Client: What is the starting design, and how does it sit on its target, an acylphosphatase from Letharia?

Target sequence: MSQQRISYTVHGTVQGVNFRSFTQSKAKSLNLTGFVANTSDDKVAGEAQGSEDSIKSFLKELNNGPGAAHVVKVEKEEIKTKEGEKSFGTQ

Starting antibody Fv: VH: QVQLQQSGSELVRPGASVKLSCKASGYTFTGHHMHWVKQRPGQGLEWIGTISPGNGNTYYDEKFKNKATLTVDTSSSTAFMQLSSLTSEDSAVYFCTRSDYDEDINLLFAYWGQGTLVTVSA VL: QAVVTQESALTTSPGETVTLTCRSSTGAITTGNLVNWVQEKPDHFFTGLIGDTNSRAPGVPARFSGSLIGHKAALTITGAQTEDESVYFCALFEKRGLVFGGGTKLTVL

The two are predicted to dock like this:
Amino acid sequence: MSQQRISYTVHGTVQGVNFRSFTQSKAKSLNLTGFVANTSDDKVAGEAQGSEDSIKSFLKELNNGPGAAHVVKVEKEEIKTKEGEKSFGTQ
Amino acid sequence: QVQLQQSGSELVRPGASVKLSCKASGYTFTGHHMHWVKQRPGQGLEWIGTISPGNGNTYYDEKFKNKATLTVDTSSSTAFMQLSSLTSEDSAVYFCTRSDYDEDINLLFAYWGQGTLVTVSA
Amino acid sequence: QAVVTQESALTTSPGETVTLTCRSSTGAITTGNLVNWVQEKPDHFFTGLIGDTNSRAPGVPARFSGSLIGHKAALTITGAQTEDESVYFCALFEKRGLVFGGGTKLTVL
Repeated sequence: MSQQRISYTVHGTVQGVNFRSFTQSKAKSLNLTGFVANTSDDKVAGEAQGSEDSIKSFLKELNNGPGAAHVVKVEKEEIKTKEGEKSFGTQ
Repeated sequence: QVQLQQSGSELVRPGASVKLSCKASGYTFTGHHMHWVKQRPGQGLEWIGTISPGNGNTYYDEKFKNKATLTVDTSSSTAFMQLSSLTSEDSAVYFCTRSDYDEDINLLFAYWGQGTLVTVSA
Repeated sequence: QAVVTQESALTTSPGETVTLTCRSSTGAITTGNLVNWVQEKPDHFFTGLIGDTNSRAPGVPARFSGSLIGHKAALTITGAQTEDESVYFCALFEKRGLVFGGGTKLTVL
């Protein structure tokens, strides 16, 4: 299975609504590695790596968001893959 | 071709409820958010709320959280808005409008239904 | 509560460049406000023109452009045409939701 890596940014009312925990949980269930973080400009951003199908599903989950969030936009960009990454963390 | 077909006009009495529909076609219904917007003459546009059809999550403007209830039926690709405890201030045209999150498109209000007129009259 | 203000009306002529503006009561408009522009033609015919400040929707003519100018968002029509006579709304993501401006009636004479 080929691996793909993306950077992503989630815009909206997305901080203080358990978005990072939601993201980490979804990423783990899809066997993705990478990270999620809050940004200083009130967004949620990170990187995710795995199969193309898992990344598509992950982006759909981010677009849905956890119950208290209002997701207005999800950006993504394909980036170079990393070797040896084993987990999906928070930063 | 994306199409949003809204239900017909409603003439209702104060205190009643009404449920408006918005049938979507030409795209994967669960892939894009649906917004509802109110337009009264001379009042411009007011965003009511947003529903994510993929999981049913809703987010409302504070003014409308006790007035509007947004739902979807994914099997029929139809979004609904119920308006409760109607008053004359609820007389307006109501629109459904779809965002566009496809890879190269960053629009909040890309495609619009034709509008449904609600008239609240004693 | 944010108030989003637009010129109530503007008049231009075919071939001229006209700029419509959108300002927020809460401060300078930034890319984080995800500015959208929507065109309303007679009988409630709405179409999305611009999203994310400056991204044209598919099929929108190149004469329409979006930008940020001096704390405001702007929609510029370079070489206005008679069919551009419409009401134009901006919409912003503000802290807790989406807010429309009051709309600008553009007349092309």

Consultant: Numbering runs sequentially along each chain. Heavy-chain H33, S52, N55 and N57 meet a helix end and loop at target N63 to G65. Along the following strand, heavy-chain W47 and Y59 rest against target H70, while heavy-chain Y101 and light-chain L34 cover V72 and K73. Light-chain D52 forms a salt bridge with K73. All structures and outcomes here are model predictions, plausible but unverified by measurement.

Client: How do heavy-chain N55H and Y101T with light-chain L34Q change affinity?

Consultant: They probably lower it sharply, so the start remains the parent sequence. The model cannot place this variant reliably. Shrinking Y101 and making L34 polar may strip nonpolar cover from target V72.

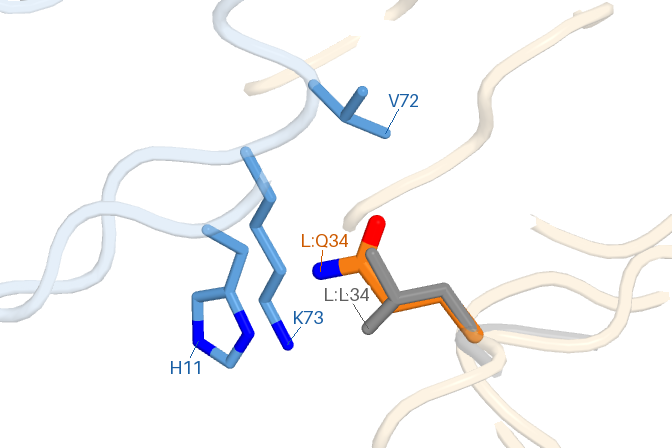
Light-chain L34Q, laid onto the earlier pose near target H11, V72 and K73, with the old side chain gray, the new orange and the target blue. These views use one predicted model apiece and draw its polar contacts as dashes; the text goes by what most predictions agree on, which may be fewer bonds.

Client: What would you expect from heavy-chain L108Y with light-chain L34Y and D52E?

Consultant: Expect much weaker binding, with no dependable pose. Both leucines touch target V72 in the parent sequence, so tyrosines might crowd it, while the longer glutamate might misalign the bridge to K73.

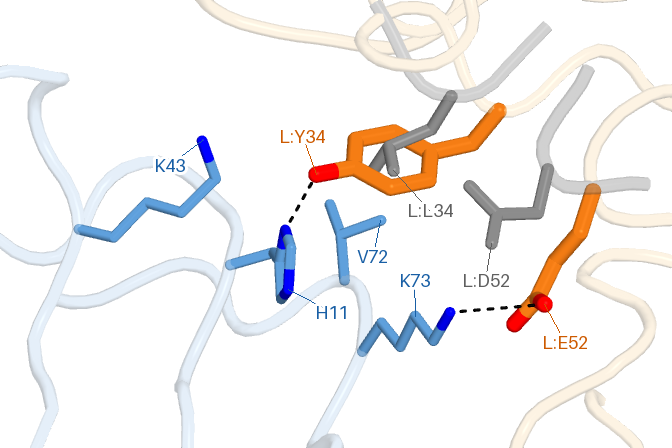
Light-chain L34Y and D52E near target H11, K43, V72 and K73.

Client: Do heavy-chain T50R and Y101I improve complementarity?

Consultant: No, predicted binding worsens. R50 gains a hydrogen bond to the target's A69 backbone and packing against H70. But I101 keeps only N63, giving up tyrosine's contacts with V72 and K73, which may be the greater cost.

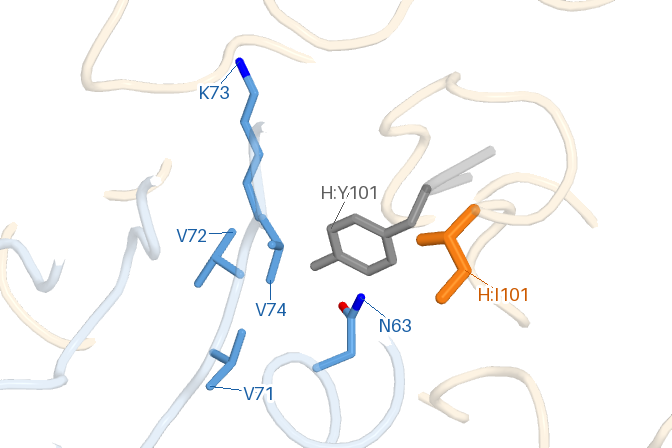
Heavy-chain Y101I near target N63, V72 and K73.

Client: What do heavy-chain N57Y and Y59V do to affinity?

Consultant: They probably reduce it greatly, and no convincing pose emerges. The swaps remove the amide bonded to the target's G65 backbone and the ring lying against H70. Either could matter.

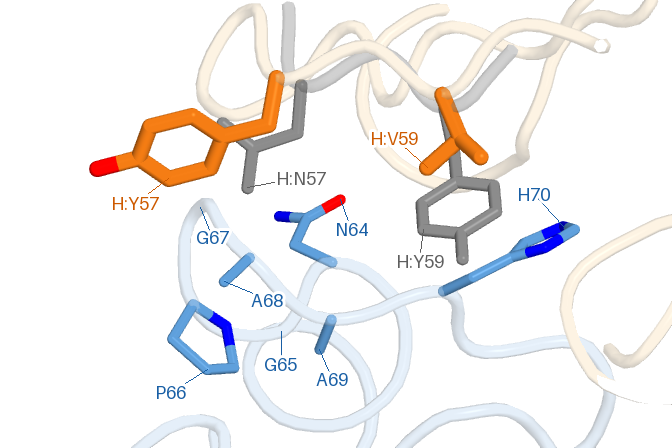
Heavy-chain N57Y and Y59V beside target N64 through H70.

Client: What should I expect from heavy-chain G31D with light-chain L34F?

Consultant: Probably stronger binding, and this becomes the parent sequence. Where glycine only grazes target N63, D31 forms a salt bridge with K60. F34 keeps V72 and K73 and also reaches H11. Together these seem to outweigh some contacts lost by heavy-chain H33 and S52.

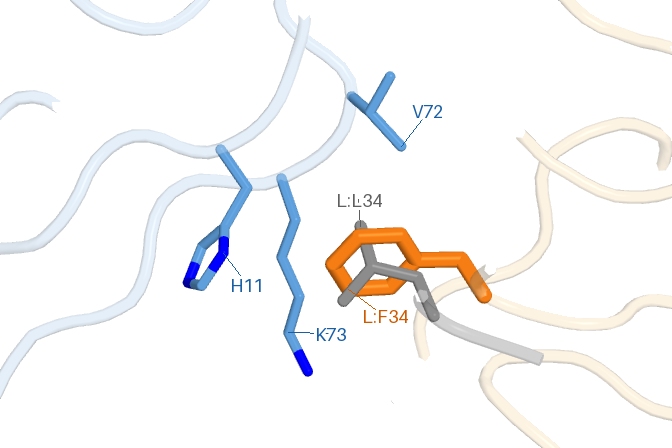
Light-chain L34F beside target H11, V72 and K73.

Client: Do heavy-chain G54R and N55L improve the fit?

Consultant: No, modelled binding is far worse. R54 bridges to target E61 and leans on N64, but L55 loses asparagine's N64 packing and its bond to the G65 backbone. Heavy-chain N57 loses its G65 bond too. Gripping this loop may matter more than adding a charge pair.

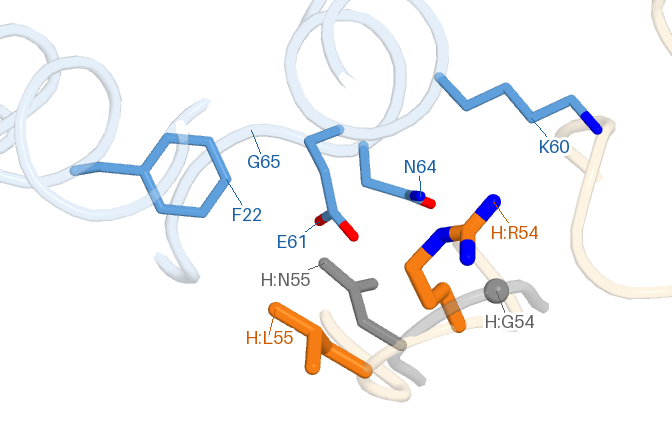
Heavy-chain G54R and N55L near target E61, N64 and G65.

Client: How does affinity respond to heavy-chain H33Q, G54P and L108Y?

Consultant: It probably falls steeply. P54 and Y108 add packing on target N64 and V72, but Q33 keeps only the N63 backbone bond, losing N63's side chain and V71. Heavy-chain N55 also releases N64 and G65, perhaps because proline reshapes its loop.

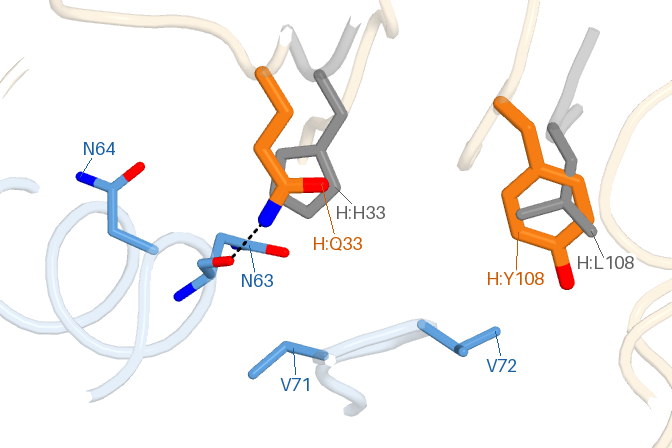
Heavy-chain H33Q and L108Y near target N63, N64, V71 and V72.

Client: What would you predict for heavy-chain S99D and N106F with light-chain F93Y?

Consultant: Likely stronger binding, so all three enter the parent sequence. F106 settles against target V72 and K73, which asparagine only brushes. Y93 retains the ring's packing and adds a hydrogen bond to the G12 backbone, while heavy-chain Y101 gains one to V74's. D99 makes no lasting contact, and the credit cannot be divided.

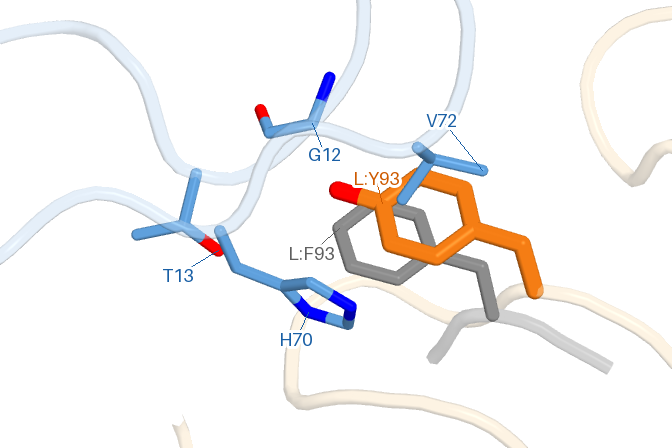
Light-chain F93Y near target G12, T13, H70 and V72.

Client: Is complementarity better with heavy-chain G54T, N55G and F106L?

Consultant: No, predicted binding is much worse. L106 still covers target V72 and K73, T54 meets N64, and heavy-chain D104 gains a bridge to K76. However, G55 abandons N64 and G65, and heavy-chain H33 leaves V71, which may explain the drop.

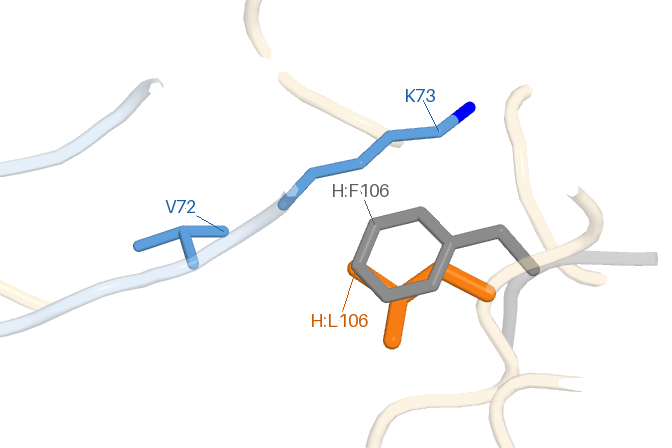
Heavy-chain F106L beside target V72 and K73.

Client: How do heavy-chain N57A and F106N with light-chain F34L affect affinity?

Consultant: They probably lower it greatly, leaving no trustworthy pose. Two swaps restore starting residues, thinning the cover over target V72 and K73. Alanine also lacks the amide that bonds to the G65 and P66 backbone.

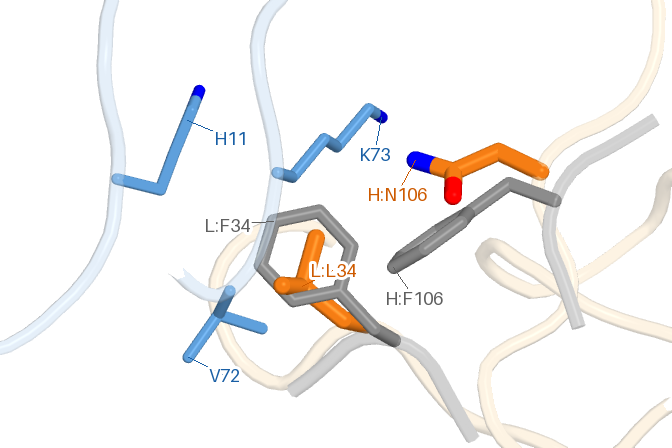
Light-chain F34L and heavy-chain F106N near target H11, V72 and K73.

Client: What would you expect with heavy-chain N57S and Y101F plus light-chain G97D?

Consultant: Weaker binding, likely, and the pose shifts. S57 loses the backbone bonds to target G65 and P66. Lacking the hydroxyl, F101 moves from K73 and V74 to K60 and N63. D97 finds no steady partner, and heavy-chain W47 slips off H70.

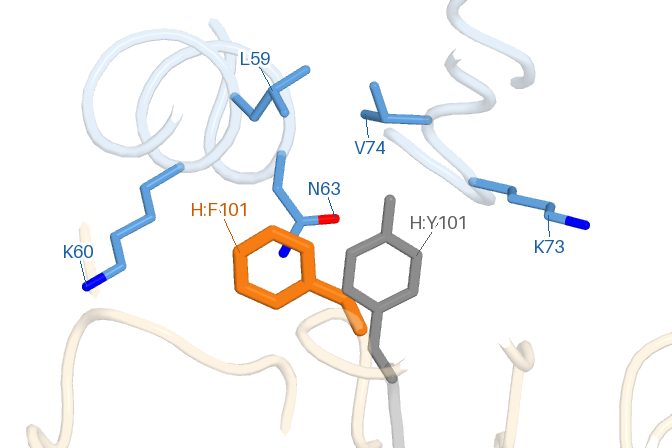
Heavy-chain Y101F near target K60, N63, K73 and V74.

Client: Do heavy-chain G54L and Y59N with light-chain L98I make a better match?

Consultant: No, computed binding worsens greatly, and the placement is uncertain. G54 and L98 touch the target only lightly in the parent sequence, whereas Y59 lies against T13 and H70, so losing that ring is one plausible cause.

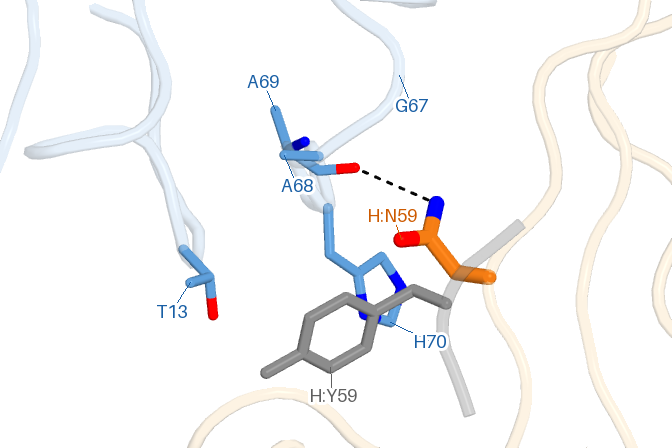
Heavy-chain Y59N near target T13, A69 and H70.

Client: How do heavy-chain H32Y and D100N with light-chain V35A change affinity?

Consultant: They probably raise it, and this becomes the parent sequence. None of these positions steadily touches the target, before or after, and heavy-chain Y101 loses its V74 bond. The contacts don't explain the gain.

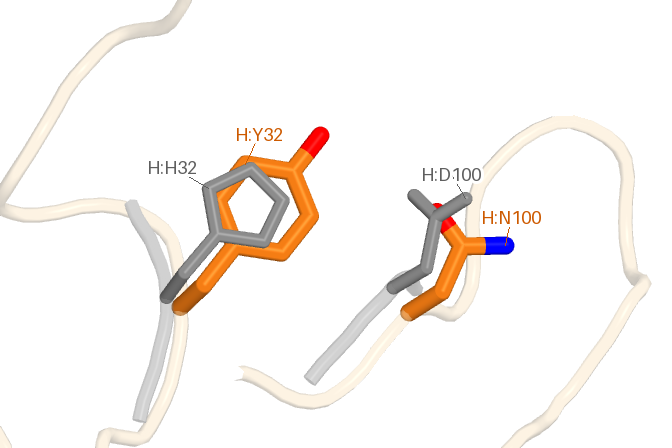
Heavy-chain H32Y and D100N, with no target residue close enough to draw.

Client: What should happen with heavy-chain D31N, F106V and L108R?

Consultant: Expect far weaker binding. N31 reduces the salt bridge with target K60 to a hydrogen bond, V106 loses V72, and R108 gains nothing over leucine. Heavy-chain H33 and Y101 also give up contacts with N63.

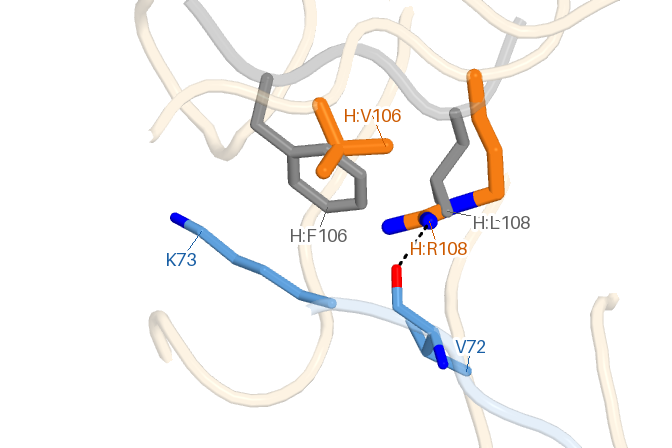
Heavy-chain F106V and L108R near target V72 and K73.

Client: Do heavy-chain L108W and light-chain Y93E improve complementarity?

Consultant: No, predicted binding deteriorates badly, without a credible pose. Glutamate replaces a ring lying against target G12 and V72 with a charge, and tryptophan may be too bulky beside V72.

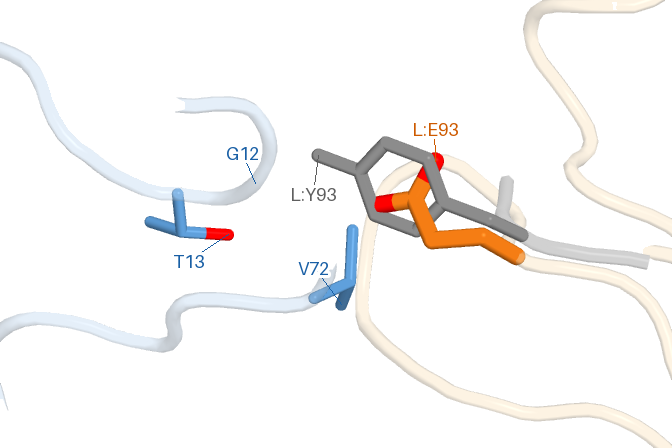
Light-chain Y93E near target G12, T13 and V72.

Client: Which design comes out best?

Consultant: The one carrying heavy-chain G31D, H32Y, S99D, D100N and N106F with light-chain L34F, V35A and F93Y. It is predicted to bind far better than the start, with a confidently modelled interface.

Final sequence: VH: QVQLQQSGSELVRPGASVKLSCKASGYTFTDYHMHWVKQRPGQGLEWIGTISPGNGNTYYDEKFKNKATLTVDTSSSTAFMQLSSLTSEDSAVYFCTRDNYDEDIFLLFAYWGQGTLVTVSA VL: QAVVTQESALTTSPGETVTLTCRSSTGAITTGNFANWVQEKPDHFFTGLIGDTNSRAPGVPARFSGSLIGHKAALTITGAQTEDESVYFCALYEKRGLVFGGGTKLTVL

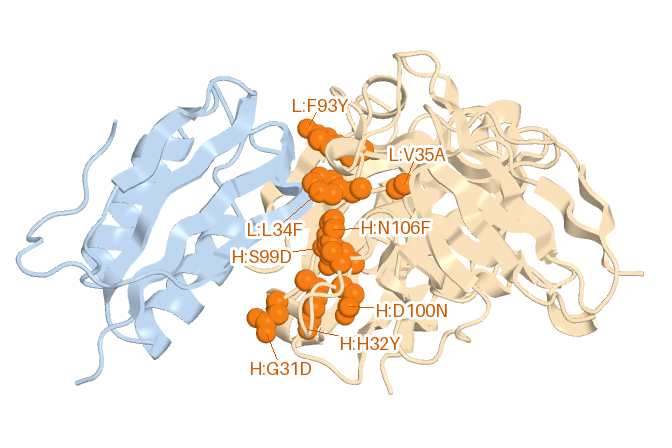
The final complex, with the target pale blue, the binder pale orange and side chains differing from the start as orange spheres.

Client: So what does this target want from a binder?

Consultant: The predictions favor nonpolar rings over target V72 and K73, from heavy-chain F106 and light-chain F34, with light-chain Y93 covering V72 and bonding to G12. Heavy-chain W47 and Y59 supply rings against H70. Acidic side chains suit the target's lysines: heavy-chain D31 for K60, heavy-chain D104 for K76 and light-chain D52 for K73. Around target N63 to P66, the preference is for hydrogen-bonding side chains, namely heavy-chain H33, N55, N57 and Y101.

The predictions discourage replacing those polar anchors or heavy-chain Y59, enlarging heavy-chain G54 or L108, and putting a polar group at light-chain 34 or a charge at light-chain 93. Every variant combines swaps, so these preferences remain inferences.